The target is a eukaryotic Costars family protein.

Target sequence: MNVEEEVGRLKEEIRRLGQQQQDGSCKVKFGVLFNDDRCANIFEALVGTLRAAKKRKVVTYDGELLLQGVHDNVEITLLPSAAAPA

Starting binder sequence: MPRVKELITQILEVIRELINMGHDVQFFSEMEEYFKVMKKDPGKELQIFKNNVRQIVGLMERHIREEPASPEAFERLKKLLRLLKELRDELEKQ

Co-folded model of the target and the binder:
């Protein structure tokens, strides 16, 4: 799966697992993503996919390196798709 | 776990060199902080540590492939990746 496909799938999974906000964004904790069995089967390296998505301004979150057991409660925000290409 | 702690020490030395060069400072500062904590007791949450090291190896492979680096930084990145892979392999023995 290429990086563009990885990021596209990540958006789908954040929408599935997260909470939609009134501004059109969607929020989910990092720990929810990495503990989900479906995400485990989709993403070979979830943290790498998240970093690629952040560099592309598809998601935002605090910090640069997300680590299991340390950053489980870090909130990942999927930015509204209305202003950017899917 | 003496071998694991030795590898973490070498990893921290290379990370510090990368930070001092100004190469991706925030990313490597966060990595440095994690390994400093794990050096104290790498067996406490061993499975989580194994998982994080696997993720960090993959991140470093992508970083080396995609991010520009000075020749000096590039040599340190290659050394760091070798040490991380060795750590991954050593942790699988534990």
């Amino acid at each position: 799966m290429n990086v563009e496909e990885e990021v596209g799938r990540l958006k789908e999974e954040i929408r599935r697992l997260g909470q939609q906000q009134q501004d059109g964004s969607c929020k989910v904790k990092f720990g929810v993503l990495f503990n989900d069995d479906r995400c485990a089967n989709i993403f070979e390296a979830l943290v790498g996919t998240l970093r690629a998505a952040k560099k592309r301004k598809v998601v935002t979150y605090d910090g640069e390196l997300l680590l299991q057991g340390v950053h489980d409660n870090v909130e990942i925000t999927l930015l509204p798709s209305a202003a950017a290409p899917a | 776990m003496p071998r694991v702690k030795e590898l973490i020490t070498q990893i921290l030395e290379v990370i510090r060199e990368l930070i001092n060069m100004g190469h991706d400072v925030q990313f490597f500062s966060e990595m440095e902080e994690y390994f400093k904590v794990m050096k104290k007791d790498p067996g406490k949450e061993l499975q989580i540590f194994k998982n994080n090291v696997r993720q960090i190896v993959g991140l470093m492979e992508r970083h080396i492939r995609e991010e520009p680096a000075s020749p000096e930084a590039f040599e340190r990145l290659k050394k760091l990746l070798r040490l991380l892979k060795e750590l991954r392999d050593e942790l699988e023995k534990q």

All structures and binding effects here are model predictions, and experiments might show something different.

## Candidate 1: I48L and N52K

With I48L and N52K in helix 3, the binder comes out behind the starting design in the prediction. L48 loses the contact that isoleucine makes with target Q68. K52 keeps the asparagine's contacts with target L67 and Q68 and adds a hydrogen bond to Q68, but binder N51 loses its own bond to that residue. New hydrogen bonds elsewhere apparently do not compensate, and the starting design remains the reference, the best design so far.

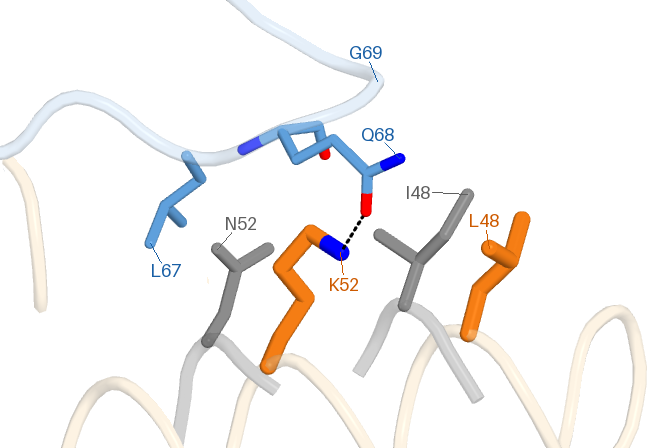
N52K and I48L near target L67, Q68 and G69, with old side chains gray, new ones orange and target residues blue. The close-ups each come from a single predicted structure, whose polar contacts are dashed; the description keeps to bonds found in a majority of the models.

## Candidate 2: Q55M

Q55M in helix 3 is predicted to be harmless but brings no gain. Methionine rests against target V47 as glutamine does, plausibly because both are flexible and similar in length. The reference is unchanged.

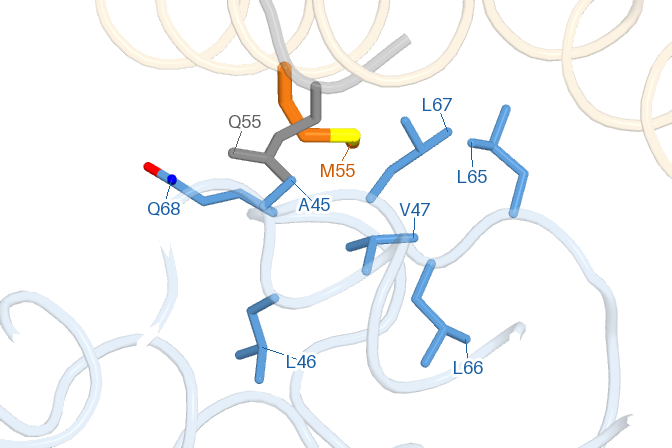
Q55M with target A45 to V47 and L65 to Q68.

## Candidate 3: D24S and F27D

Together, D24S and F27D come out level with the reference and are not kept. Loop residue 24 gives up its salt bridge to target R51, and D27 in helix 2 forms one instead. The aspartate also loses the phenylalanine's contact with target L65 and puts negative charge beside target E64. The relocated bridge may offset these costs.

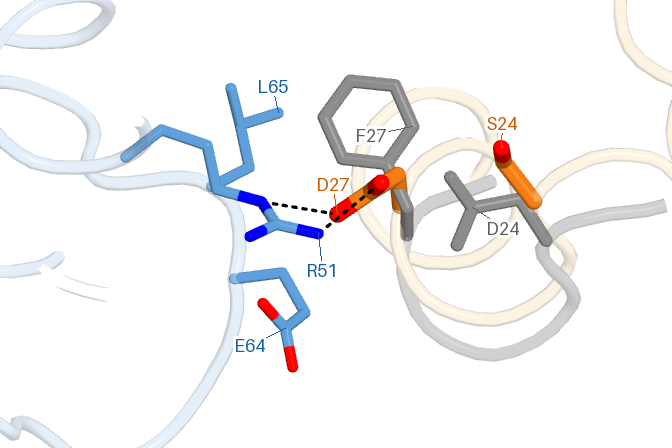
F27D and D24S beside target R51, E64 and L65.

## Candidate 4: D24L, E30R and E67Y

The combination of D24L, E30R and E67Y is computed to be highly unfavorable, and the binder can no longer be placed reliably. In the reference, binder D24 and E67 form salt bridges with target R51 and K55, while binder E30 hydrogen-bonds to the backbone of target E64 and L65. Removing these acids probably strips away polar anchors, though no single mutation can be blamed.

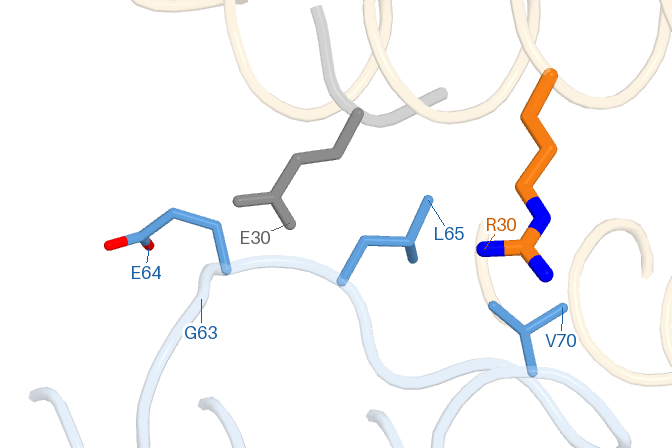
E30R laid onto the earlier design's pose, near target G63, E64, L65 and V70.

## Candidate 5: A73V and E86M

A73V and E86M, both in helix 4, come out ahead in the prediction. Neither position holds a contact with the target before or after, and the one new feature, binder D24 approaching the like charge of target E64, does not explain the gain. This candidate becomes the reference.

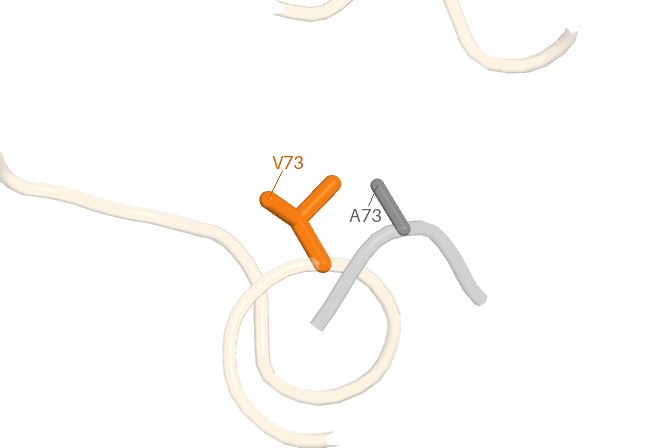
A73V, with no target residue close enough to draw.

## Candidate 6: Q55K

Q55K is predicted to be helpful. In the current reference, the glutamine lies against target F34, A45 and V47 and hydrogen-bonds to the backbone of L46 and V47, whereas lysine makes no lasting contact. Binder D24 is no longer close to target E64, which may ease repulsion, but the contacts otherwise leave the gain unexplained. The mutation is carried forward.

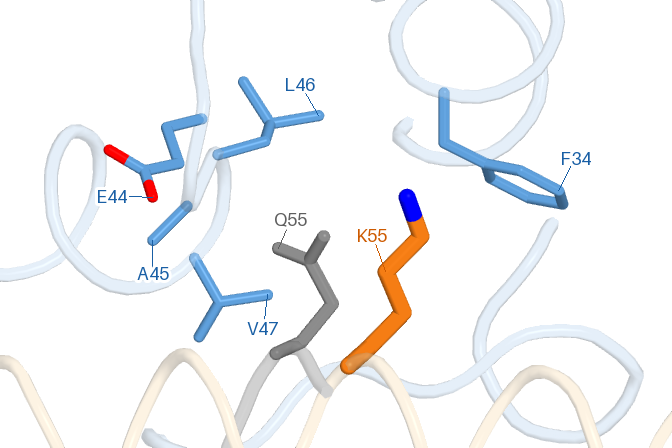
Q55K near target F34 and E44 to V47.

## Candidate 7: F27L

F27L in helix 2 is inferior by the score and is set aside. Leucine touches the same target residues as phenylalanine: R51, E64 and L65. A smaller side chain might fill the site less well in this design, but the contacts show no clear cause.

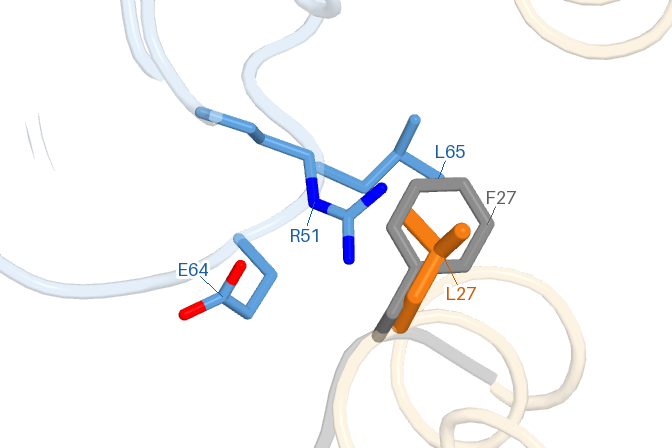
F27L against target R51, E64 and L65.

## Candidate 8: Y34F and L59R

Pairing Y34F with L59R is predicted to be very harmful, leaving no dependable binding pose. In the reference, binder Y34 meets target L67 and V70, and binder L59 meets target V47. Placing a charged arginine against valine looks more disruptive than removing the tyrosine hydroxyl, but the two mutations are not tested separately.

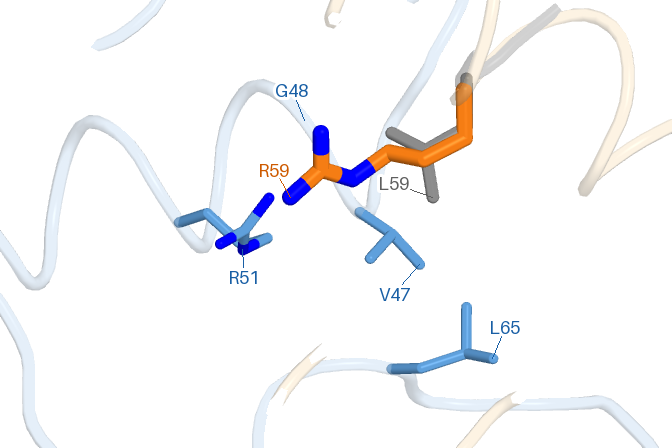
L59R laid onto the earlier design's pose, near target V47, G48, R51 and L65.

## Candidate 9: Y34W and R62S

Y34W with R62S falls far behind in the prediction. Tryptophan in helix 2 keeps contact with target L67 but loses V70. Serine in helix 3 loses both the arginine's salt bridge to target E6 and its contact with target G48, as might be expected of a short, neutral side chain. Either mutation could contribute, and neither is kept.

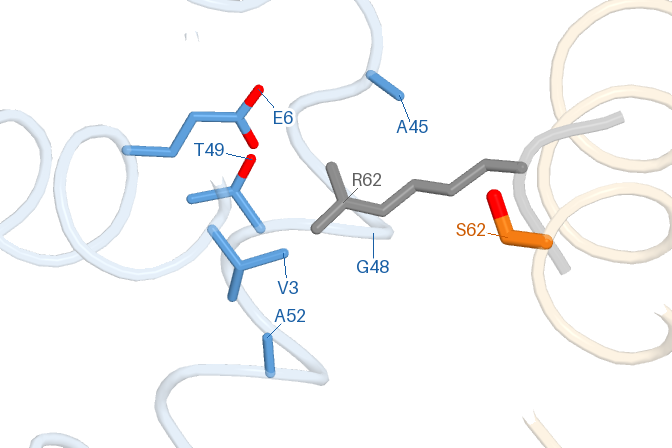
R62S with target V3, E6, A45, G48, T49 and A52.

## Candidate 10: K85R

K85R in helix 4 is computed to be neutral. It preserves the positive charge at a position where neither side chain engages the target, and the reference stands.

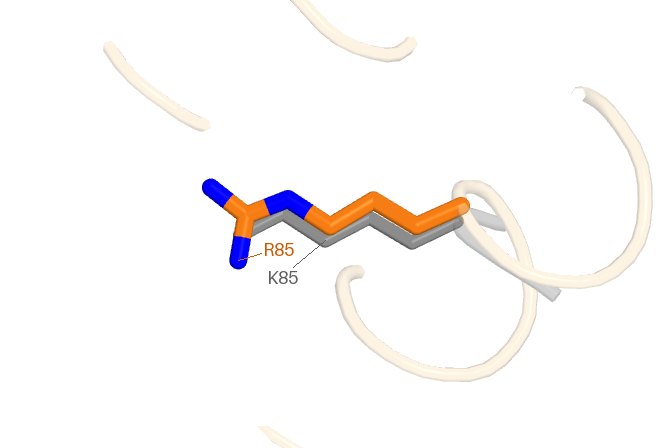
K85R, with no target residue within drawing range.

## Candidate 11: I56M and E66D

By the score, I56M and E66D in helix 3 make little difference and are not adopted. Methionine maintains the isoleucine's hydrophobic contact with target L67, and shortening the acid at 66 removes only a glancing contact with target V3.

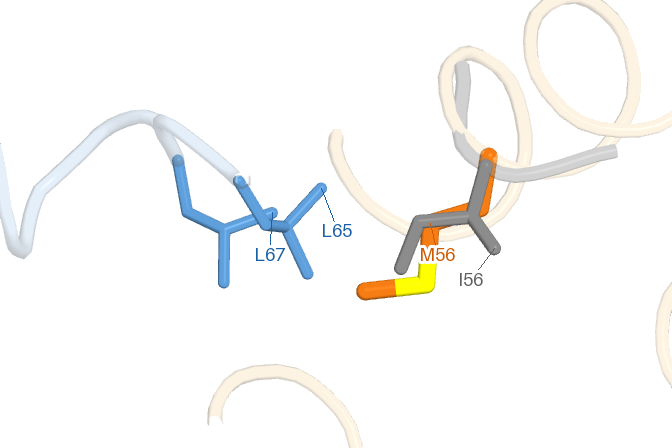
I56M beside target L65 and L67.

## Candidate 12: R16Q

R16Q in helix 1 is predicted to be harmless, without improving on the reference. Neither residue has a stable target contact, so this positive charge appears dispensable.

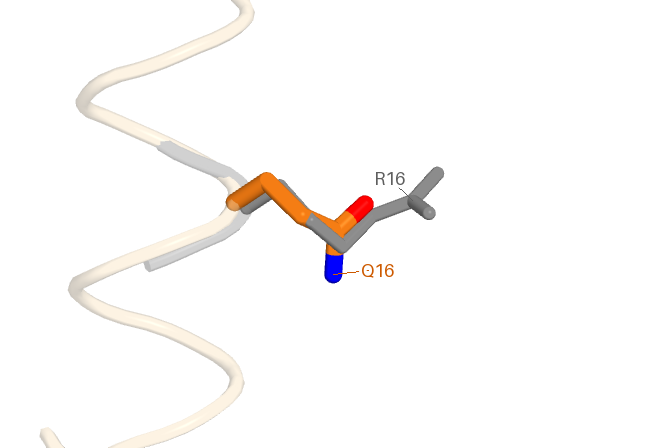
R16Q, with no target residue near enough to show.

## Candidate 13: L59V

L59V in helix 3 is computed to be strongly unfavorable. Valine still touches target V47, so a lost partner does not explain the drop. Being shorter and branched next to the backbone, it may fit less snugly or support the helix less well. The reference keeps leucine.

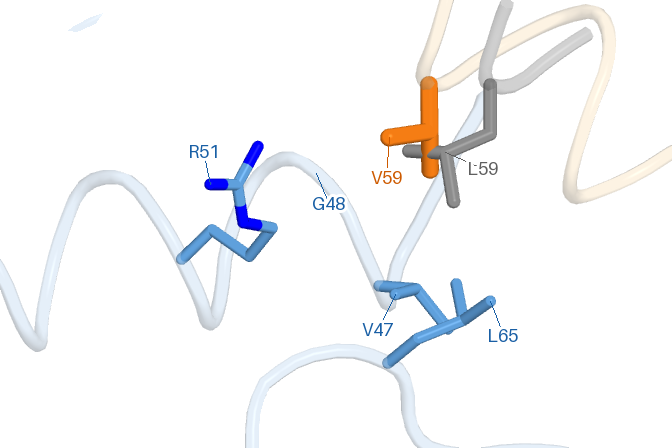
L59V near target V47, G48, R51 and L65.

## Candidate 14: F27R

F27R is far inferior by the score, and the binder's position on the target becomes uncertain. Phenylalanine sits against target R51, E64 and L65. Arginine would bring positive charge beside R51, and repulsion there would fit the tolerance of aspartate at this position in candidate 3.

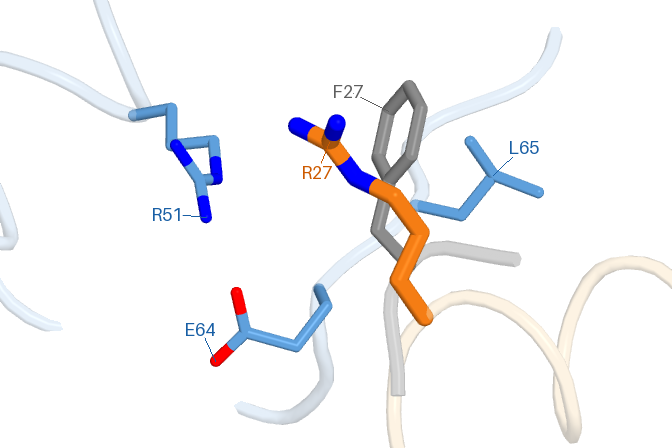
F27R with target R51, E64 and L65.

## Candidate 15: R62N

The prediction puts R62N far behind the reference. The salt bridge to target E6 and the contact with target G48 both disappear, and an added contact between binder E30 and target L65 does not make up for them. Read alongside candidate 9, this single mutation suggests that position 62 needs the arginine's reach and charge.

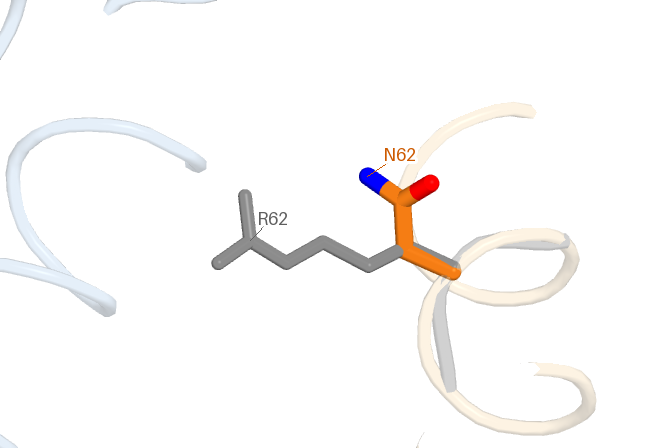
R62N, with the old binder laid onto the new pose and no target residue close enough to draw.

## Candidate 16: F27L, K55Q and E75A

F27L, K55Q and E75A together are superior by the score and form the new reference. Binder Q55 regains its contacts with target F34, A45 and V47 and its hydrogen bonds to the backbone of L46 and V47. L27 keeps the phenylalanine's partners, and position 75 in helix 4 stays out of contact. Binder I56 shifts from target L67 to L65, binder L59 gains target G48, and binder Y34 loses target V70.

The restored hydrogen bonds are a tempting explanation, yet earlier single mutations favor lysine at 55 and phenylalanine at 27. The gain may come from E75A or from the combination, and no candidate separates these possibilities.

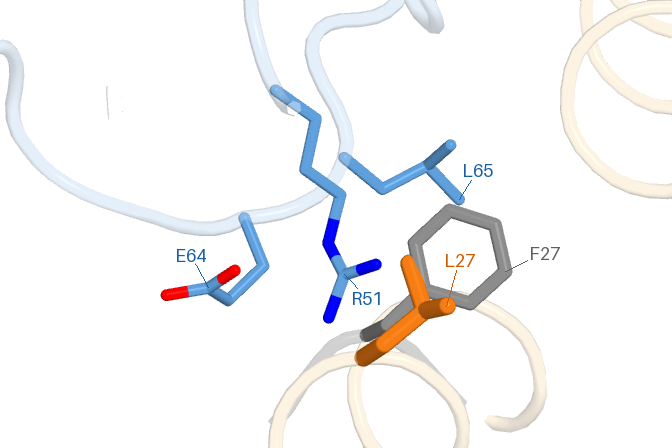
F27L alongside target R51, E64 and L65.

## Candidate 17: I48A, N52P and E67V

I48A, N52P and E67V are predicted to be severely harmful as a set. Positions 48 and 52 both lose target Q68, as does binder N51, and V67 cannot keep the salt bridge to target K55. Binder Q55 trades its bonds to the backbone of target L46 and V47 for one to the backbone of Q68. Proline may also distort helix 3, though its share of the damage is unknown.

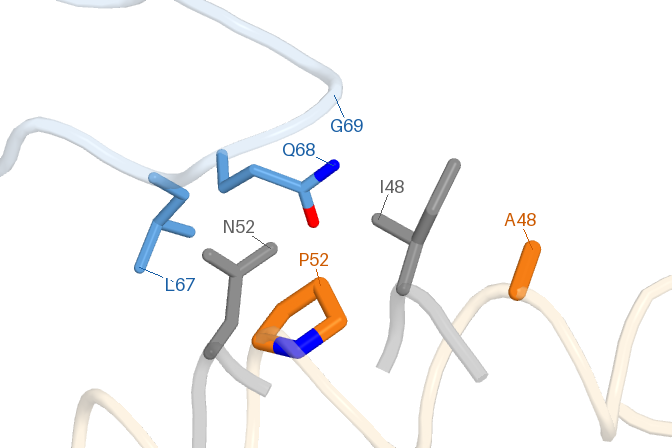
N52P and I48A near target L67, Q68 and G69.

## Candidate 18: E72G

E72G in helix 4 comes out about even in the prediction and is not retained. Glycine can weaken a helix, but no cost is evident at this position, which has no lasting target contact in either form.

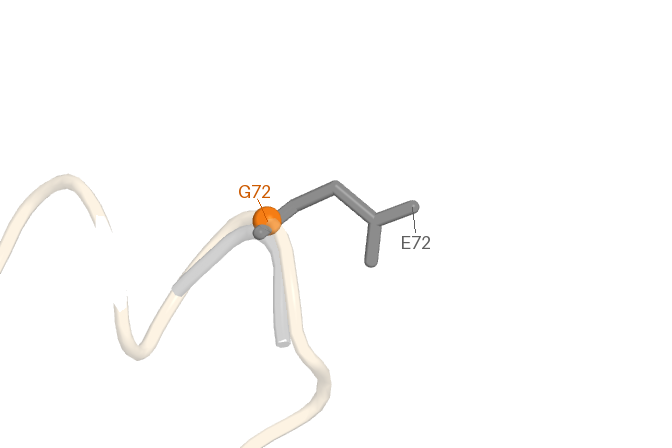
E72G, with no target residue close enough to appear.

## Candidate 19: I48S and G58S

In helix 3, I48S plus G58S is computed to be unfavorable. S48 only grazes target Q68, where isoleucine sits firmly, while S58 makes fuller contact with target A45 than glycine does. Binder Y34 regains target V70, but binder Q55 loses target F34, and binder L59 loses target V47 and G48. These losses plausibly outweigh the gains, and the reference holds.

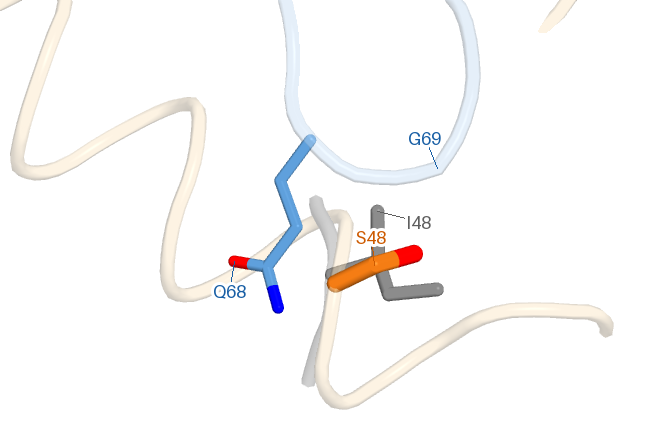
I48S beside target Q68 and G69.

## The final design and what the target wants

Candidate 16 is the best overall and comes out far ahead of the start in the prediction, with a confidently modelled interface. It carries F27L, A73V, E75A and E86M.

Final binder sequence: MPRVKELITQILEVIRELINMGHDVQLFSEMEEYFKVMKKDPGKELQIFKNNVRQIVGLMERHIREEPASPEVFARLKKLLRLLKMLRDELEKQ

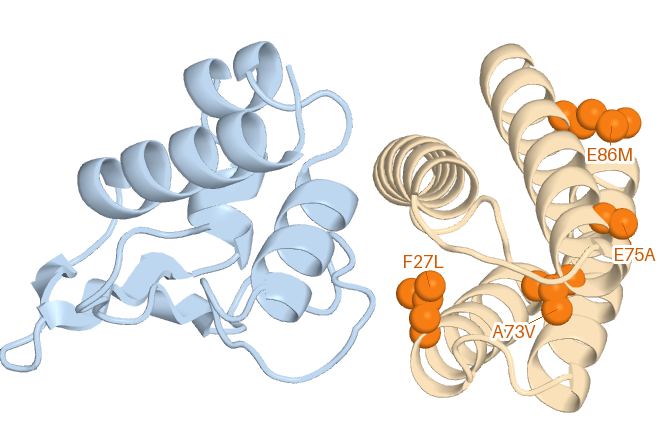
The final complex, with the target pale blue, the binder pale orange and side chains that differ from the start as orange spheres.

The predictions favor an interface carried by binder helices 2 and 3, with hydrophobic contacts supported by polar anchors. The clearest evidence is for leucine at 59 against target V47 and G48, and arginine at 62 reaching target E6. Position 27, beside target R51, E64 and L65, suits phenylalanine or, depending on the accompanying mutations, leucine. Aspartate is tolerated there together with D24S.

Combined mutations give less direct support for keeping binder I48, N51 and N52 around target Q68, and binder Y34 against target L67. The same holds for acids at binder positions 24, 30 and 67, which meet target R51, the E64 and L65 backbone, and K55 respectively. Binder position 55 is more permissive, accepting glutamine, methionine or lysine. Binder Q26 and M31 touch target E64 and L65 but are untested.

The predictions argue against arginine at 27, valine at 59 and short neutral residues at 62. Less directly, they also disfavor arginine at 30 or 59, small residues at 48 and proline at 52. Most of the retained mutations lie in helix 4 without a target contact, so that helix is worth varying, although any predicted benefit from it remains unexplained.